# Binding an Edge of Elongation Factor Tu

The target was elongation factor Tu from an unclassified Massilia, possibly just one domain of it. The site posed a mixed chemical problem: strand backbone offered hydrogen bonds, exposed nonpolar side chains offered surface to bury, and both kinds of charge lay nearby. A 91-residue minibinder had to accommodate them all.

Target sequence: MTIPSYHHITAKIRMLTPERGGRASPIPGGEFTGILAARGQQFSFRCRMPEGGLAPGVTATVDIEFMFPELALPFFKVLNEFTLWEGVTIGHGRVVKLPEA

Starting binder: MSQREKAREIAARLRRRFPGLPMVIIPPGEPSEEYSQAEDQGIRRVVHIGSLILLARLSVEEIVRRAVEEIERLQREGPVLAIIREPEDLR

The two are predicted to dock like this:
């Protein structure tokens, strides 16, 4: 039985290199939780990282689910930009699409 | 109650509910080294509480209830870190 996956946006994210302040090690594959920031607001999120994880400097497309989607979604329209945050900015992203209603 | 006081009340309630939960309270505008230290301790699951829009739109009770639900869900899969960001109250 496959556990249903639910997501609120699809986004393309690029991890900063360590030289630019990003993580020194990859985000591991599988479920990842963290913080997205947009226009001065921060939103808790989760996503499934690709197998092999997400190394510094690498770009991936991921499906993102928010803890408070009703508050977050106005900040994450298609083409809106955001950052990933782990105490400092560790990456940047842009919304690619929203799921069908 | 100011949004800073609200954020601190949320933190206090979560500390009482989850006494062993690592929790970082971040002053406005500052990064937190505690986040990186939690990663070094193997904590991969983060719940962020205290964004300005969240504090403006929801009551302390609503925020705590949803945070408790999310923390309990994540704890089933491993250690969790809660982050509470204090907003600036004066504007």
């Amino acid at each position: 039985m496959t556990i249903p996956s639910y997501h609120h946006i699809t986004a393309k994210i690029r991890m900063l290199t360590p030289e630019r302040g990003g993580r020194a090690s990859p985000i591991p594959g599988g479920e990842f939780t963290g913080i997205l920031a947009a226009r001065g607001q921060q939103f808790s999120f989760r996503c499934r990282m690709p197998e092999g994880g997400l190394a510094p400097g690498v770009t991936a497309t991921v499906d993102i689910e928010f803890m408070f989607p009703e508050l977050a979604l106005p900040f994450f329209k298609v083409l809106n930009e955001f950052t990933l945050w782990e105490g400092v900015t560790i990456g940047h992203g842009r919304v690619v699409k929203l799921p069908e209603a | 109650m100011s949004q800073r006081e609200k954020a601190r009340e949320i933190a206090a309630r979560l500390r009482r509910r989850f006494p062993g939960l690592p929790m970082v309270i971040i002053p406005p505008g500052e990064p937190s080294e505690e986040y990186s230290q939690a990663e070094d301790q193997g904590i991969r699951r983060v719940v962020h509480i205290g964004s300005l829009i969240l504090l403006a739109r929801l009551s302390v009770e609503e925020i705590v209830r949803r945070a408790v639900e999310e923390i309990e869900r994540l704890q089933r899969e491993g250690p969790v870190l809660a982050i509470i960001r204090e907003p600036e109250d004066l504007r």

All complexes were modeled, and all binding outcomes are predictions, not measurements. Each candidate carried mutations made to the incumbent, the best binder up to that point.

## 1. H48L and L52P

Between the starting binder and the H48L/L52P candidate, the better predicted binder was the candidate, which became the incumbent. On the binder's second strand, H48 had lain against target I35 and Q42, hydrogen-bonding to the latter. Leucine gave up that bond but also reached target F43, and the backbone bond to target S44 survived. In the third helix, P52 lost leucine's backbone bond to target Q41, as did neighboring I53. Added nonpolar burial may have outweighed these losses, but neither mutation was tested alone.

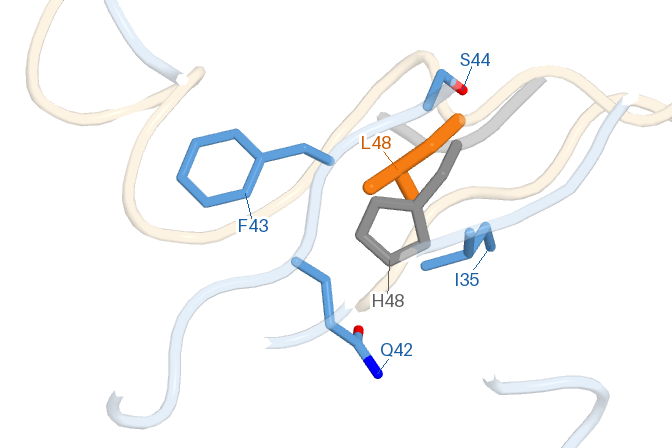
H48L beside target I35, Q42, F43 and S44, with the old side chain gray, the new one orange and target residues blue. Here and below, any dashes link polar atoms that lie close in one sampled model; the discussion ignores those that don't recur across predictions.

## 2. R85F

With R85F, the binder was expected to bind about as tightly, so the incumbent stayed. On the third strand, arginine had hydrogen-bonded to target Q42 and rested against it and W85. Phenylalanine kept the packing and added target I35, perhaps compensating for the lost bond.

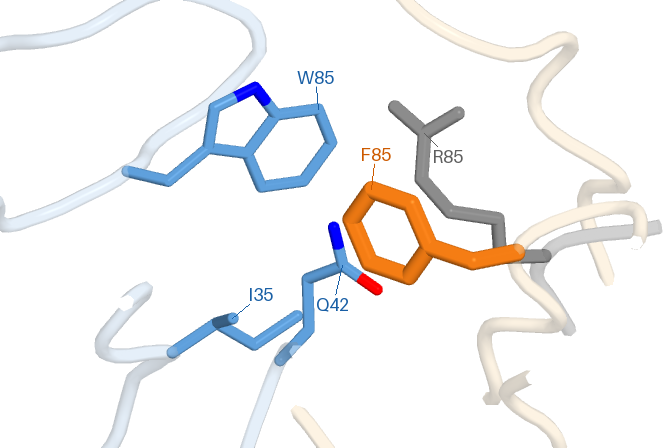
R85F with target I35, Q42 and W85.

## 3. Y35K and V46A

Upon Y35K and V46A, the complex was predicted to form less readily, and both were discarded. Y35, in the second helix, had covered target I35, W85, E86 and G87, whereas lysine only grazed V88. On the second strand, A46 lost valine's backbone bond to target T33. Either loss could have mattered.

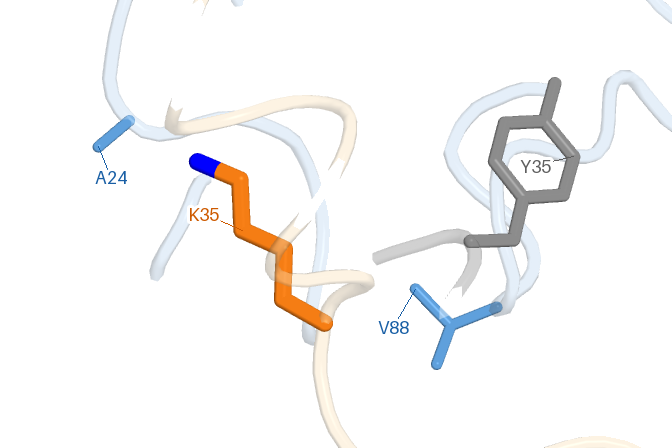
Y35K with target A24 and V88, the old binder superimposed on the new pose.

## 4. E39Q and R57I

The model suggested that E39Q with R57I left recognition about the same, and neither was kept. In the second helix, E39 had paired with target R23 while sitting near negatively charged target E86. Glutamine hydrogen-bonded to E86 instead, plausibly trading away an attraction and a repulsion together. In the third helix, I57 met target L71 as arginine had.

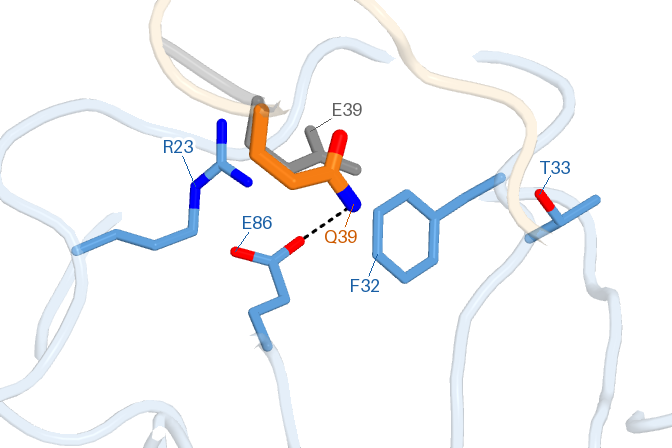
E39Q with target R23, F32, T33 and E86.

## 5. R57Y and E70D

Given R57Y and E70D, the model expected diminished binding, so the incumbent held. Y57 still touched target L71. In the fourth helix, D70 kept glutamate's contact with target M67 and gained a salt bridge to target R46. These contacts did not explain the decline, though aspartate generally suits helices less well.

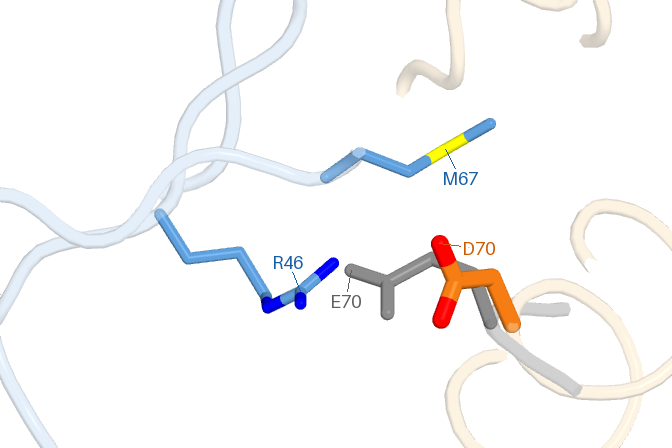
E70D with target R46 and M67.

## 6. R85L

R85L yielded a binder predicted to grip about as firmly as the incumbent, which remained. Leucine lost the hydrogen bond to target Q42 but still lay against Q42 and W85. As with phenylalanine, nonpolar contact seemed an adequate substitute.

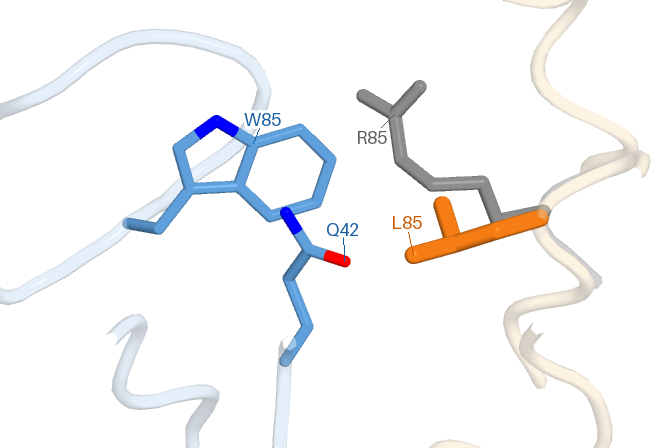
R85L with target Q42 and W85.

## 7. R66Q

Of the incumbent and the R66Q candidate, the model favored the incumbent. From the fourth helix, arginine had stretched along target M67 and F68 and hydrogen-bonded to the M67 backbone. Glutamine retained only F68, probably being too short to do both jobs.

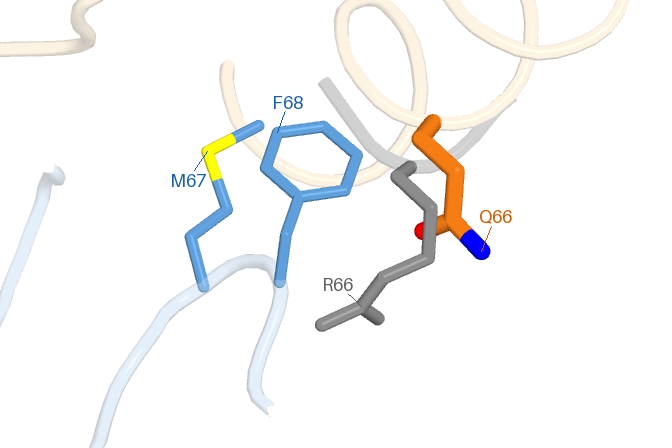
R66Q with target M67 and F68.

## 8. E30L

With E30L, binding was expected to be weaker, and the mutation was dropped. This loop glutamate had only brushed target W85, and leucine made no lasting contact. However, binder I26 and Y35 both lost W85, and binder R44 lost its backbone bond to target T33. The effect was probably indirect, through the binder's positioning.

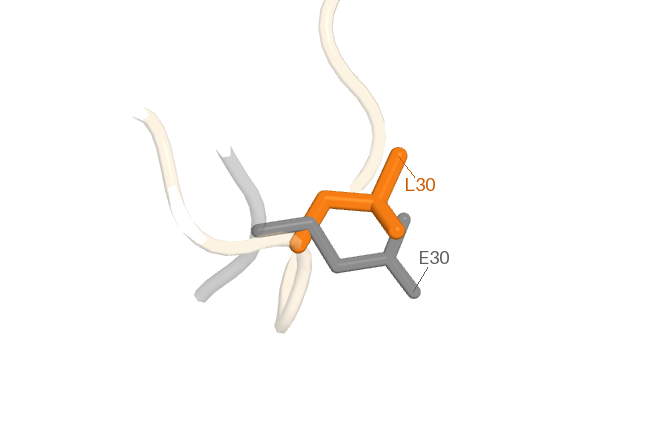
E30L, the old binder superimposed on the new pose, with no target residue near enough to draw.

## 9. P31G

Upon P31G, the modeled complex formed more readily, making this candidate the incumbent. Proline in this loop had leaned on target V88, while glycine merely skimmed target W85 and G87. Contacts alone did not account for the gain. Removing proline's rigid ring may have let the loop settle better.

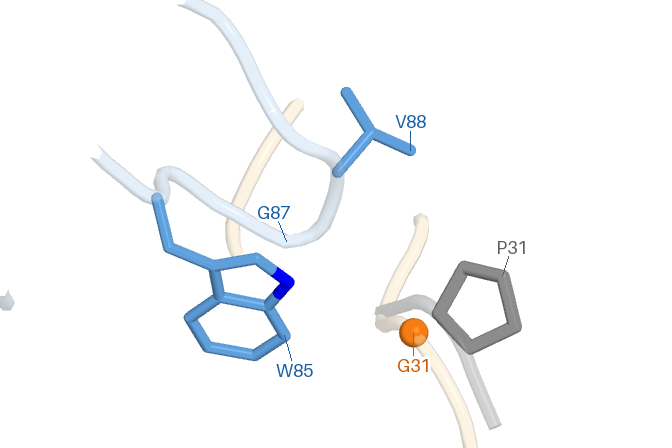
P31G with target W85, G87 and V88.

## 10. L48N

The model suggested that L48N hindered recognition, so leucine stayed. Asparagine preserved the backbone bond to target S44 and contact with I35, but lost Q42 and F43. A polar amide probably served this partly nonpolar patch poorly.

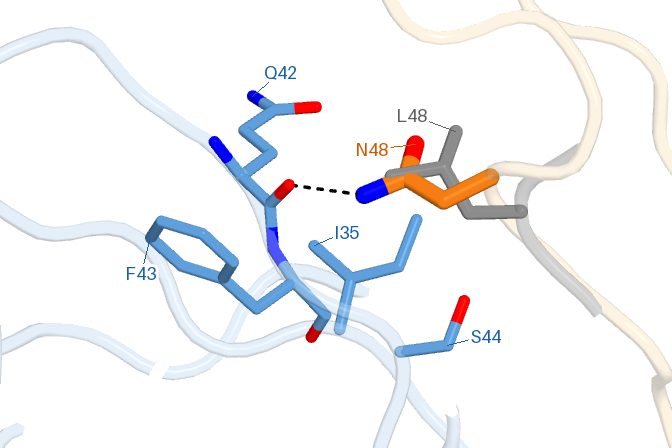
L48N with target I35, Q42, F43 and S44.

## 11. R85D

Given R85D, predicted binding was diminished, and arginine was retained. Aspartate hardly reached target Q42, to which arginine had hydrogen-bonded. Short and charged, it apparently offered neither that bond nor the packing of phenylalanine or leucine.

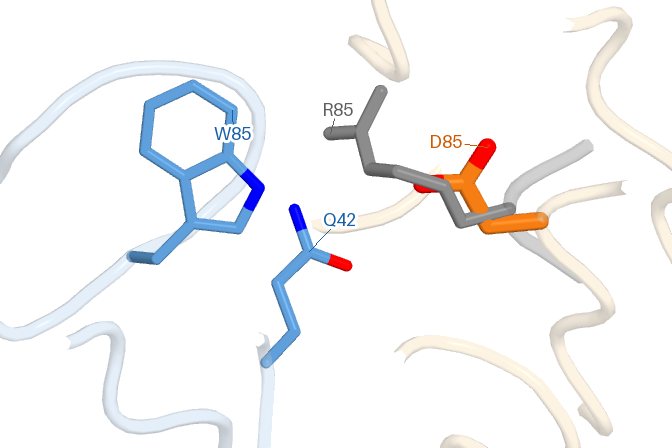
R85D with target Q42 and W85.

## 12. G31T

G31T gave a binder with about the same predicted grip, leaving glycine in place. Threonine replaced glycine's faint contacts with packing on target V88, much like proline's. The earlier gain therefore seemed to reflect removing proline more than any special need for glycine.

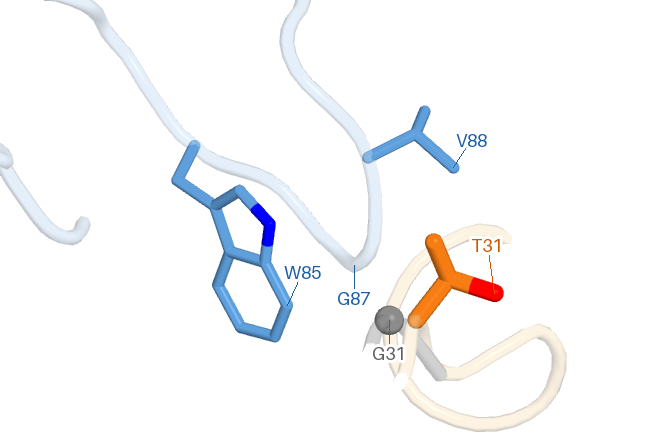
G31T with target W85, G87 and V88.

## 13. E77R and R85K

Between the incumbent and the E77R/R85K candidate, neither was predicted to bind better, so nothing was carried forward. In the fourth helix, R77 turned a like-charge approach to target E31 into a salt bridge. K85 lay against target Q42 and W85 but lost the hydrogen bond to Q42. A gain and a loss may have canceled.

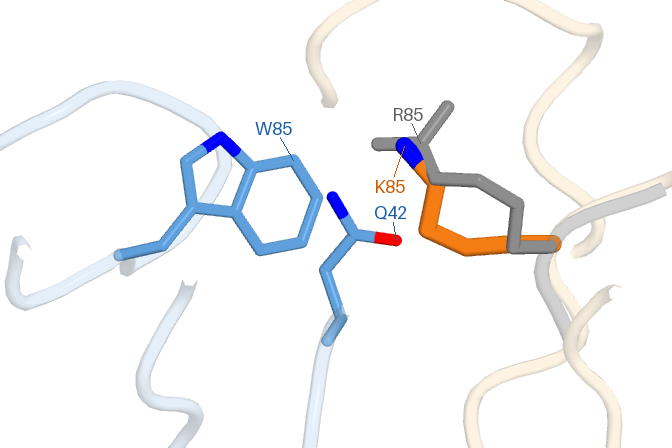
R85K with target Q42 and W85.

## 14. V47A and I53T

With V47A and I53T, the binder was expected to bind less tightly, and both were rejected. On the second strand, A47 left target M67 for I35 and a backbone bond to S44. In the third helix, I53 had nestled against target Q41, F43 and F75, whereas threonine only hydrogen-bonded to Q41. The new bonds apparently could not repay the lost nonpolar burial.

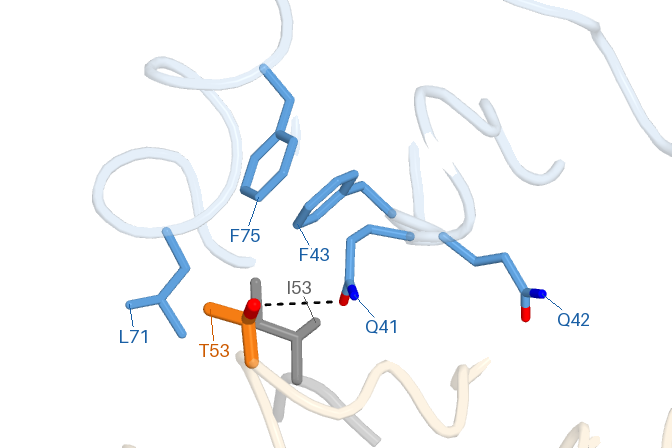
I53T with target Q41, Q42, F43, L71 and F75.

## 15. V47H and A67N

Upon V47H and A67N, the complex was predicted to form less readily, and the incumbent stood. H47 lay against target I35 and Q42 instead of M67, and binder R66 also lost its packing on M67. In the fourth helix, N67 remained as marginal a contact as alanine. Uncovering the methionine was a plausible cause, though the mutations were not separated.

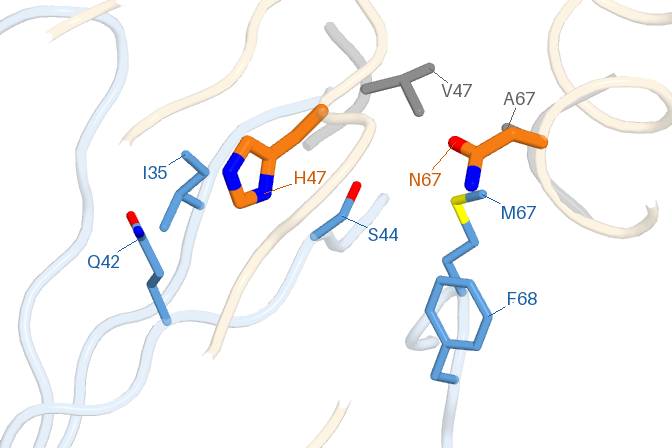
V47H and A67N with target I35, Q42, S44, M67 and F68.

## 16. E77R

The model suggested that E77R alone enhanced recognition, and it was adopted. Here arginine only grazed target E31, so relief of the glutamate's repulsion was a likelier explanation than a salt bridge. In hindsight, R85K may have masked this benefit in candidate 13.

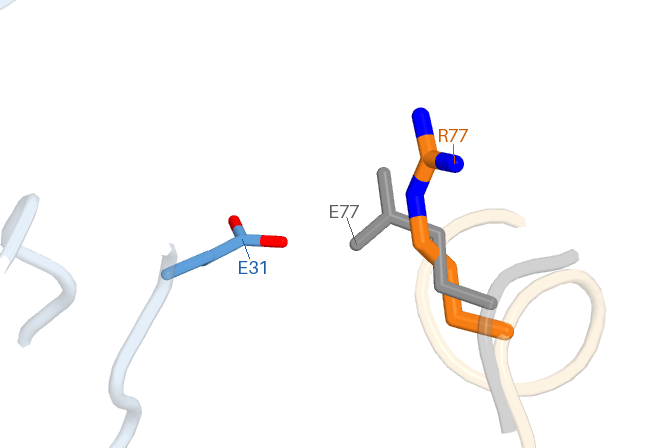
E77R with target E31.

## What the target asked of a binder

The best design combined H48L, L52P, P31G and E77R. It was predicted to bind far better than the start, with a confidently modeled interface.

Final binder: MSQREKAREIAARLRRRFPGLPMVIIPPGEGSEEYSQAEDQGIRRVVLIGSPILLARLSVEEIVRRAVEEIERLQRRGPVLAIIREPEDLR

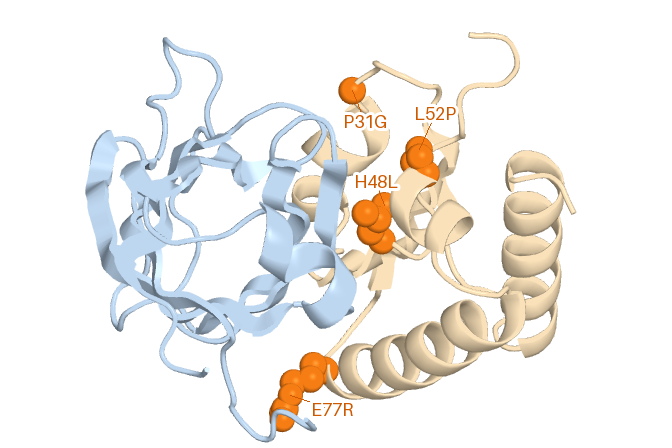
The final complex, with the target pale blue, the binder pale orange and side chains changed from the start as orange spheres.

The predictions favored nonpolar coverage around backbone hydrogen bonds to target T33, S44 and G87. Binder L48 covered target I35 and F43, I53 covered F43 and F75, V47 covered M67, and aromatic Y35 spanned I35 and the W85 to G87 stretch. Only position 48 was tested singly among these. Binder L54 and L58, never varied, covered target F68.

Around that core, the model preferred a long arginine at binder position 66 and arginine over glutamate at 77, near target E31. Binder E39, E70 and R73 formed salt bridges with target R23, R46 and E31, respectively. Binder position 85 accepted arginine or a sizable nonpolar residue, and position 31 accepted glycine or threonine.

The predictions argued against smaller or more polar replacements in the core, and against aspartate at binder position 85, proline at 31 and leucine at 30. Extra hydrogen bonds or salt bridges did not by themselves ensure better predicted binding.